How does a small helical protein get a grip on a surface made of loops? The site considered here, on a pentapeptide repeat-containing protein from Chloroflexota, mixed aromatic rings and small residues such as glycine, serine and threonine with several arginines. A binder had to cover the greasy parts while accommodating charges and polar groups that would otherwise be content in water.

The target sequence was: MNDQELLERYKAGERDFQGSRLAFSNLDGANLSGADLSEVSLFSARLSQANLTGVNLSQANLTGADLHEADLRGANLSGASLTGANLRQATLTGPDTILQEANLTWADLREANLAGADLRGANLTGARLANADLSGANLRGADLTDAKLQGANLSGADITDATLTAADLRGAVMPDGTTHD

The starting design was a minibinder of 75 residues: GMTLNELKEDVWGQVKEVHKYVEKNFPEGSEEHKFMDMAVIYAVFLADAIEKEDYDEVRLYHGKVMRYLEILRAR

Modelled complex:
């Protein structure tokens, strides 16, 4: 199945695309809201500005995918690989946006909105989070080793058991609302 | 001479070609798929280096991508 076939089937009302092979697909600007894309390969896919609200992307392979400015509110990304993915300015707000145990190693999340998202146990090693909004996010047990959090907003975030070794927190607003130097 | 954008497009084409080979010939979870992941990660770093016009990083990440693609082509 290719991107054109996927979009035709979606417009025809189909929502179950579990396990599909969509590597290198061009889905920029696509509306896939509510689709079941669990266990898909979207390896290096283009998904910029896509509407992915409420999608199931659990266990999906999004390694190197371009998701800049995508709308992921209410998406299930639990256990997904987002290694090296571009999520700049993506919207991932709200407690129904699930990134539990997601692999975000080296992901680009600069200026992403993750306010209130569920990031429990996520691997954010080396992730670029400059000026990201993580206010109220659940980061319990997350690995933020070497994360670049300059200017990020962590006010009200839960960082219980999170690892912050060598994270760059210059200018970040910390969970208690104070600014880190 | 190739422009930086032409270099990026050339590397992308090679990554896509090698990915097709890896998909056809090796099972998911194999060492070859892991190397393919590394090639893509360095291609992403290369694209960022090109956008910043950081020529030292361009040289570094281009070399790393090409090393992984060379390894995969030999399999």
């Amino acid at each position: 199945m290719n991107d054109q076939e996927l979009l035709e089937r979606y417009k025809a009302g189909e929502r179950d695309f579990q396990g599909s092979r969509l590597a290198f697909s061009n889905l920029d600007g696509a509306n896939l809201s509510g689709a079941d894309l669990s266990e898909v390969s979207l390896f290096s896919a283009r998904l910029s500005q896509a509407n992915l609200t409420g999608v199931n992307l659990s266990q999906a392979n999004l390694t190197g995918a371009d998701l800049h400015e995508a709308d992921l509110r209410g998406a299930n990304l639990s256990g997904a690989s987002l290694t090296g993915a571009n999520l700049r300015q993506a919207t991932l707000t709200g407690p129904d946006t699930i990134l539990q145990e997601a692999n975000l190693t080296w992901a680009d999340l600069r200026e992403a909105n993750l306010a209130g998202a569920d990031l429990r146990g996520a691997n954010l090693t080396g992730a670029r989070l400059a000026n990201a909004d993580l206010s109220g996010a659940n980061l319990r047990g997350a690995d933020l080793t070497d994360a670049k959090l300059q200017g990020a907003n962590l006010s009200g975030a839960d960082i219980t058991d999170a690892t912050l070794t060598a994270a760059d927190l210059r200018g970040a607003v910390m969970p208690d609302g104070t600014t880190h130097d | 001479g190739m422009t930086l954008n032409e270099l990026k497009e050339d590397v992308w084409g090679q990554v896509k070609e090698v990915h097709k080979y890896v998909e056809k010939n090796f099972p998911e979870g194999s060492e070859e798929h892991k190397f393919m992941d590394m090639a893509v990660i360095y291609a992403v770093f290369l694209a960022d280096a090109i956008e910043k016009e950081d020529y030292d990083e361009v040289r570094l990440y281009h070399g790393k991508v090409m090393r992984y693609l060379e390894i995969l082509r030999a399999r």

All structures and changes in binding described here were computed, and none was measured. Each variant was built on the working design, the best so far, and compared with it. The starting design could not be placed on the target with confidence.

The first variant put serine in place of the binder's Glu51, on helix 2, and predicted binding was essentially unchanged. The swap traded a negative charge for a small hydroxyl group, but neither version settled into a reliable position, so there were no contacts to compare. Glu51 stayed.

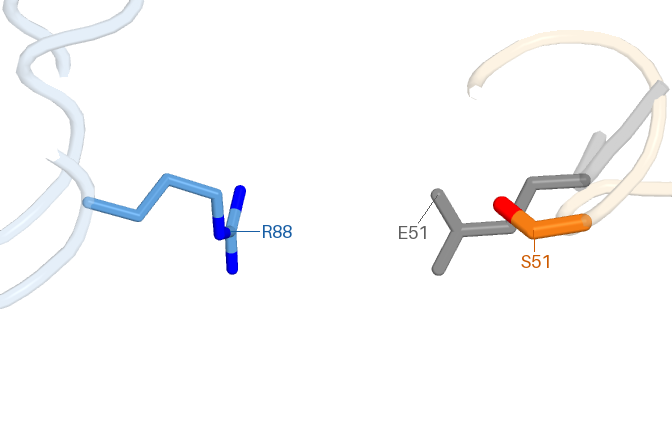
Serine in place of Glu51 near the target's Arg88, with the old side chain in gray, the new one in orange and target residues in blue. These views use one predicted model apiece and draw its polar contacts as dashes; the text goes by what most predictions agree on, which may be fewer bonds.

Next came isoleucine in place of Trp12, on helix 1, together with leucine in place of Val44, on helix 2. The predicted effect was negative. Both positions remained hydrophobic, one shrinking and one growing, and with the binding mode still uncertain the loss had no clear structural explanation.

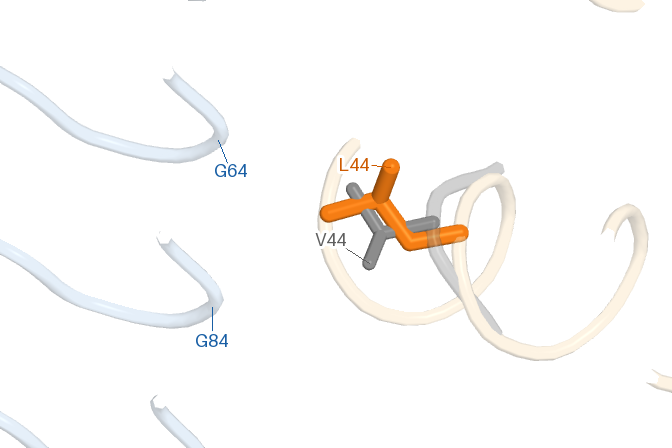
Leucine in place of Val44, with the target's Gly64 and Gly84.

Proline in place of Asp37 and glutamate in place of Asp48, both on helix 2, gave a predicted loss. Proline can disrupt a helix, while glutamate carries the same charge as aspartate on a longer arm. No dependable model of the complex emerged to show which mattered.

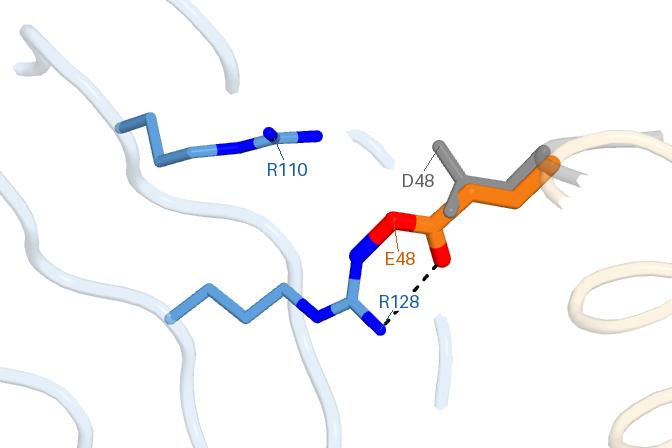
Glutamate in place of Asp48, with the target's Arg110 and Arg128.

With valine in place of Trp12 and glutamine in place of Glu28, a loop residue, predicted binding stayed about level. Val12 found no lasting partner, and Gln28 only grazed the target's Arg21. Neither swap was kept.

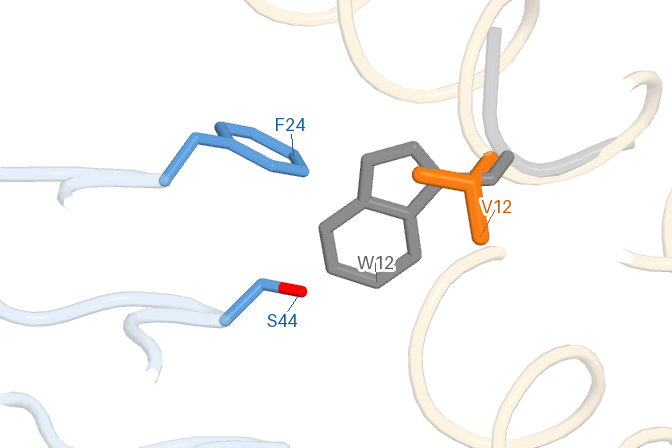
Valine in place of Trp12, with the target's Phe24 and Ser44.

A variant with tryptophan in place of Asp48 and tyrosine in place of Glu51 was expected to be a weaker binder. It exchanged two acids on helix 2 for bulky rings, which may have suited an arginine-rich site less well, though its placement was too uncertain to confirm that.

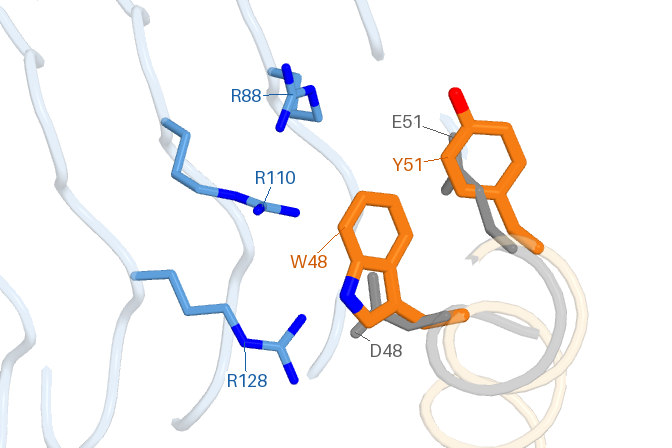
Tryptophan in place of Asp48 and tyrosine in place of Glu51, with the target's Arg88, Arg110 and Arg128.

For isoleucine in place of Glu23, on helix 1, combined with methionine in place of Glu28, the predicted effect was negative. Again acids gave way to uncharged side chains, and again there were no trustworthy contacts to interpret. The starting sequence remained the working design.

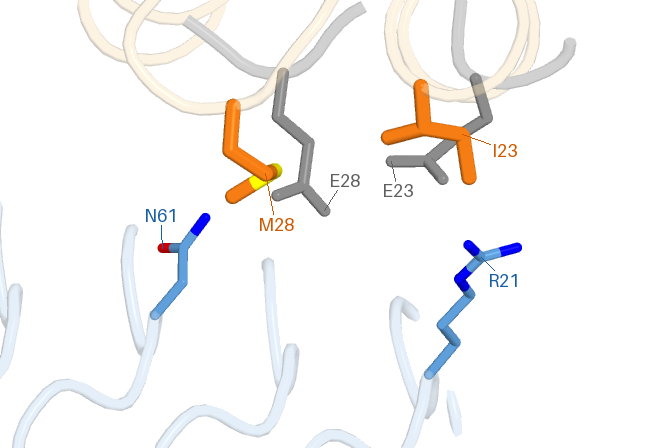
Isoleucine in place of Glu23 and methionine in place of Glu28, with the target's Arg21 and Asn61.

Arginine in place of Trp12 brought a large predicted gain. Where the tryptophan version had no settled position, Arg12 hydrogen-bonded to the backbone of the target's Phe24 and Ser44 and to the Ser44 side chain, and lay against Phe24 and Arg46. Loops often leave backbone carbonyls exposed, and arginine's long arm and array of hydrogen-bond donors are well suited to reaching them. That probably outweighed the nearby positive charge of Arg46, and would explain why isoleucine and valine had offered no similar foothold. This variant became the working design.

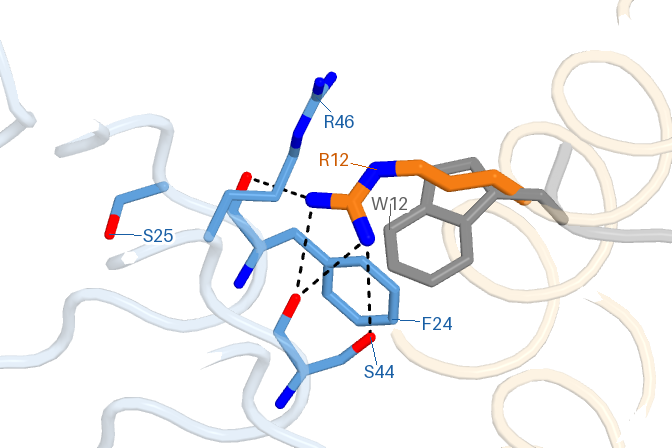
Arginine in place of Trp12, with the target's Phe24, Ser25, Ser44 and Arg46.

Putting arginine in place of Glu70, on helix 3, made no appreciable difference to predicted binding. Neither side chain held a contact with the target, so the charge reversal apparently lay too far from the interface to matter. The swap was set aside.

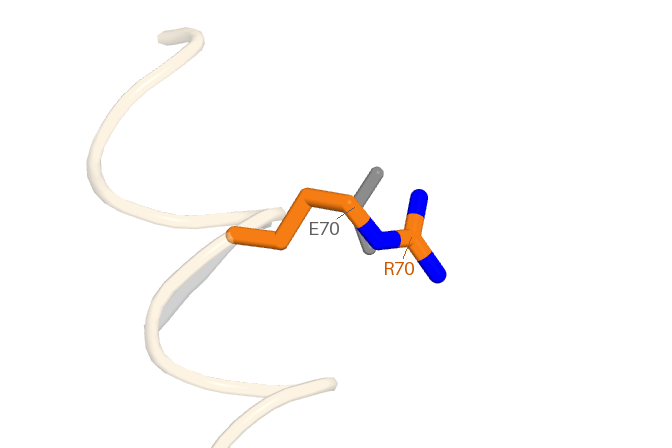
Arginine in place of Glu70, with no target residue close enough to be drawn.

Valine in place of His19, on helix 1, and tryptophan in place of Phe45, on helix 2, together caused a large predicted loss. His19 had rested against the target's Phe24 and Phe43, while Phe45 had only brushed Trp106 and Arg128. After the swaps, the binder could no longer be placed reliably. Short, branched valine may have fitted the phenylalanines poorly, or the larger ring at position 45 may have crowded its surroundings.

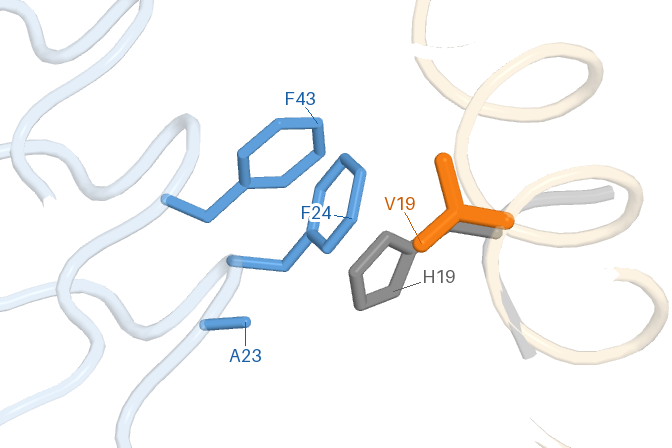
Valine in place of His19, with the target's Ala23, Phe24 and Phe43.

The following variant combined asparagine in place of His19 with tryptophan in place of Asp48, and its predicted effect was neutral. Asn19, compact and polar like histidine, kept the packing against Phe24 and Phe43. Asp48 had formed salt bridges with the target's Arg110 and Arg128 while sitting close to the like charge of Asp108, whereas Trp48 lay against Asp108 and Arg128. Elsewhere, the binder's Asp37, Met38 and Val40 lost touch with Thr63, Trp106 and Gly64, respectively. New packing and relief from repulsion may have offset these losses, but the working design stayed as it was.

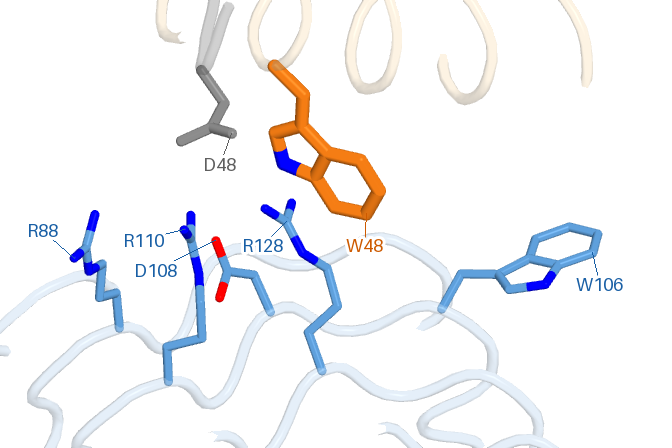
Tryptophan in place of Asp48, with the target's Arg88, Trp106, Asp108, Arg110 and Arg128.

With arginine in place of His19 as its only swap, the binder was expected to be much weaker. Histidine's packing against the phenylalanines gave way to a complex with no well-defined arrangement. Since asparagine had been tolerated, the histidine ring itself seemed dispensable, and arginine's length or charge was the likelier problem.

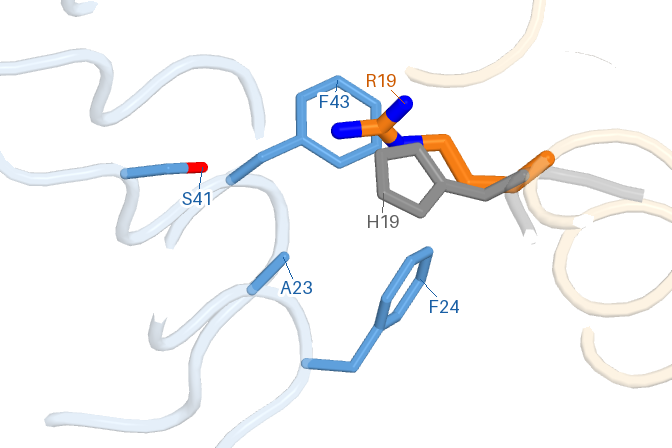
Arginine in place of His19, with the target's Ala23, Phe24, Ser41 and Phe43.

Alanine in place of Val15, on helix 1, paired with arginine in place of Glu70, produced a large predicted gain. Ala15 touched the target's Phe24 just as valine had, and Arg70 still made no steady contact. On helix 2, Val40 and Ile41 gained packing against Thr63, while Val40 left Gly64. Because Arg70 alone had changed little, alanine was the probable source of the gain. Its smaller side chain may have let the helices seat more snugly, and it also favors a helix more than valine does. Both swaps entered the working design.

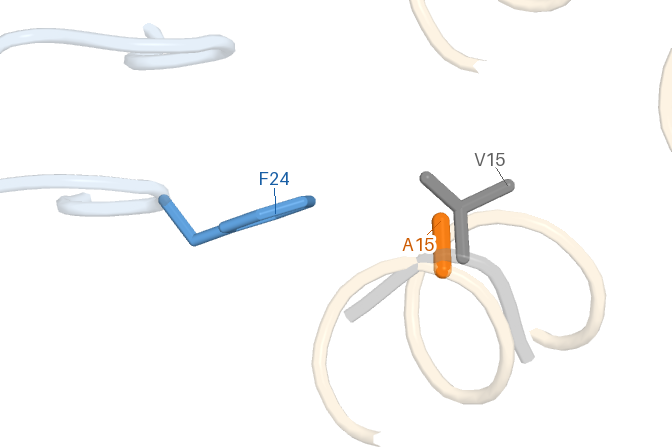
Alanine in place of Val15, with the target's Phe24.

The predicted effect of arginine in place of Glu23, along with isoleucine in place of Val40, was strongly negative. Glu23 had formed a salt bridge with the target's Arg21, and Arg23 instead pressed a like charge against it. Ile40 kept valine's contacts with Phe43 and Ser44 and reached Phe24 and Gly64, but lost Thr63, while neighboring Ile41 came away from Thr63 and Gly84. Repulsion and disturbed packing could both have contributed.

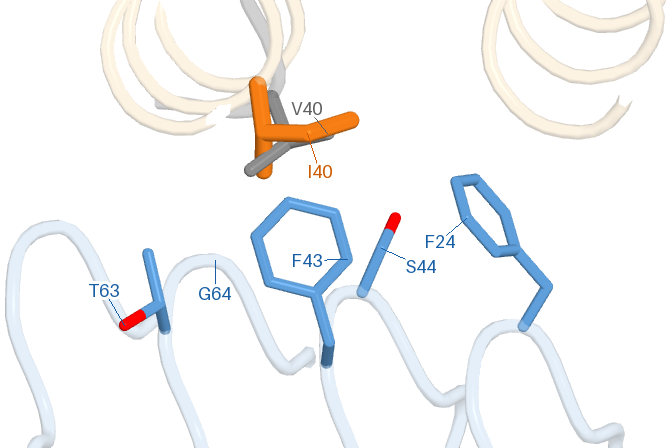
Isoleucine in place of Val40, with the target's Phe24, Phe43, Ser44, Thr63 and Gly64.

Tyrosine in place of Glu23 with methionine in place of Ile41 led to a large predicted loss. Tyr23 hydrogen-bonded to Arg21 and lay against it, but could not supply a salt bridge. Ile41 had spanned the target's Thr63, Thr83, Gly84 and Trp106, whereas flexible Met41 touched only the tryptophan. Either change could have accounted for the result.

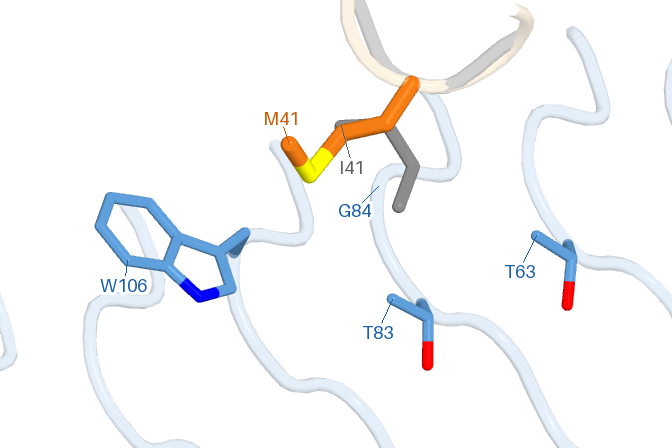
Methionine in place of Ile41, with the target's Thr63, Thr83, Gly84 and Trp106.

A variant carrying isoleucine in place of Arg12 and leucine in place of His19 was expected to be a far weaker binder. The hydrogen bonds from Arg12 and the aromatic packing of His19 had both been part of the interface, and with these residues replaced the binder had no convincing placement. Isoleucine's side chain cannot hydrogen-bond to the target's backbone, which offered a likely reason, although leucine may have added to the damage.

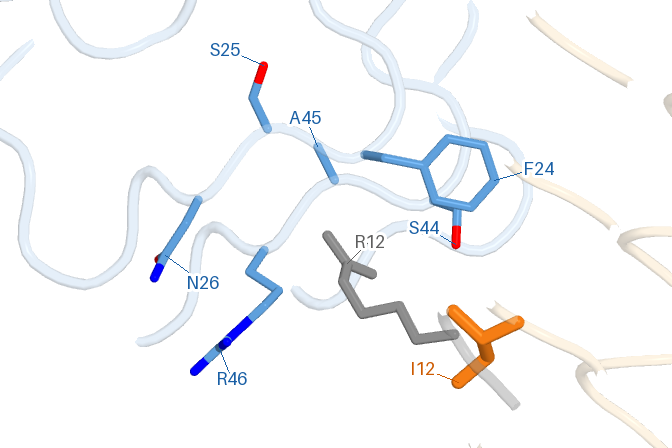
Isoleucine in place of Arg12, with the target's Phe24, Ser25, Asn26, Ser44, Ala45 and Arg46.

The best design overall carried Arg12, Ala15 and Arg70. It had a confidently modelled interface and was predicted to bind far better than the starting design.

Its sequence was: GMTLNELKEDVRGQAKEVHKYVEKNFPEGSEEHKFMDMAVIYAVFLADAIEKEDYDEVRLYHGKVMRYLRILRAR

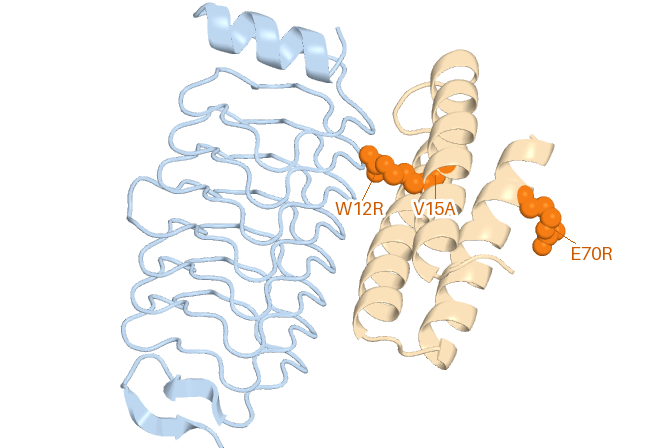
The whole final complex, with the target in pale blue, the binder in pale orange and the side chains that differ from the start as orange spheres.

For this target, the predictions favored an interface built on the first two helices. On helix 1, that meant arginine at position 12 to reach the backbone of the target's Phe24 and Ser44, a small side chain at 15 against Phe24, and a compact polar residue at 19, histidine or possibly asparagine, against Phe24 and Phe43. On helix 2, the branched side chains of Val40 and Ile41 covered the patch running from the target's Phe43 through Thr63 to Trp106, supported by Met36, Asp37, Met38 and Val44.

Around this center, the binder's acids met the target's arginines: Glu9 with Arg46, Glu23 with Arg21, Asp48 with Arg110 and Arg128, and Glu51 with Arg88. Not all of these pairs appeared essential, since Asp48 could be replaced in one variant without a predicted loss. The predictions argued against a hydrophobic residue at position 12 and against arginine at 19. Less firmly, because those swaps came in pairs, they argued against valine or leucine at 19, giving up the acid at 23, or reshaping the side chains at 40 and 41.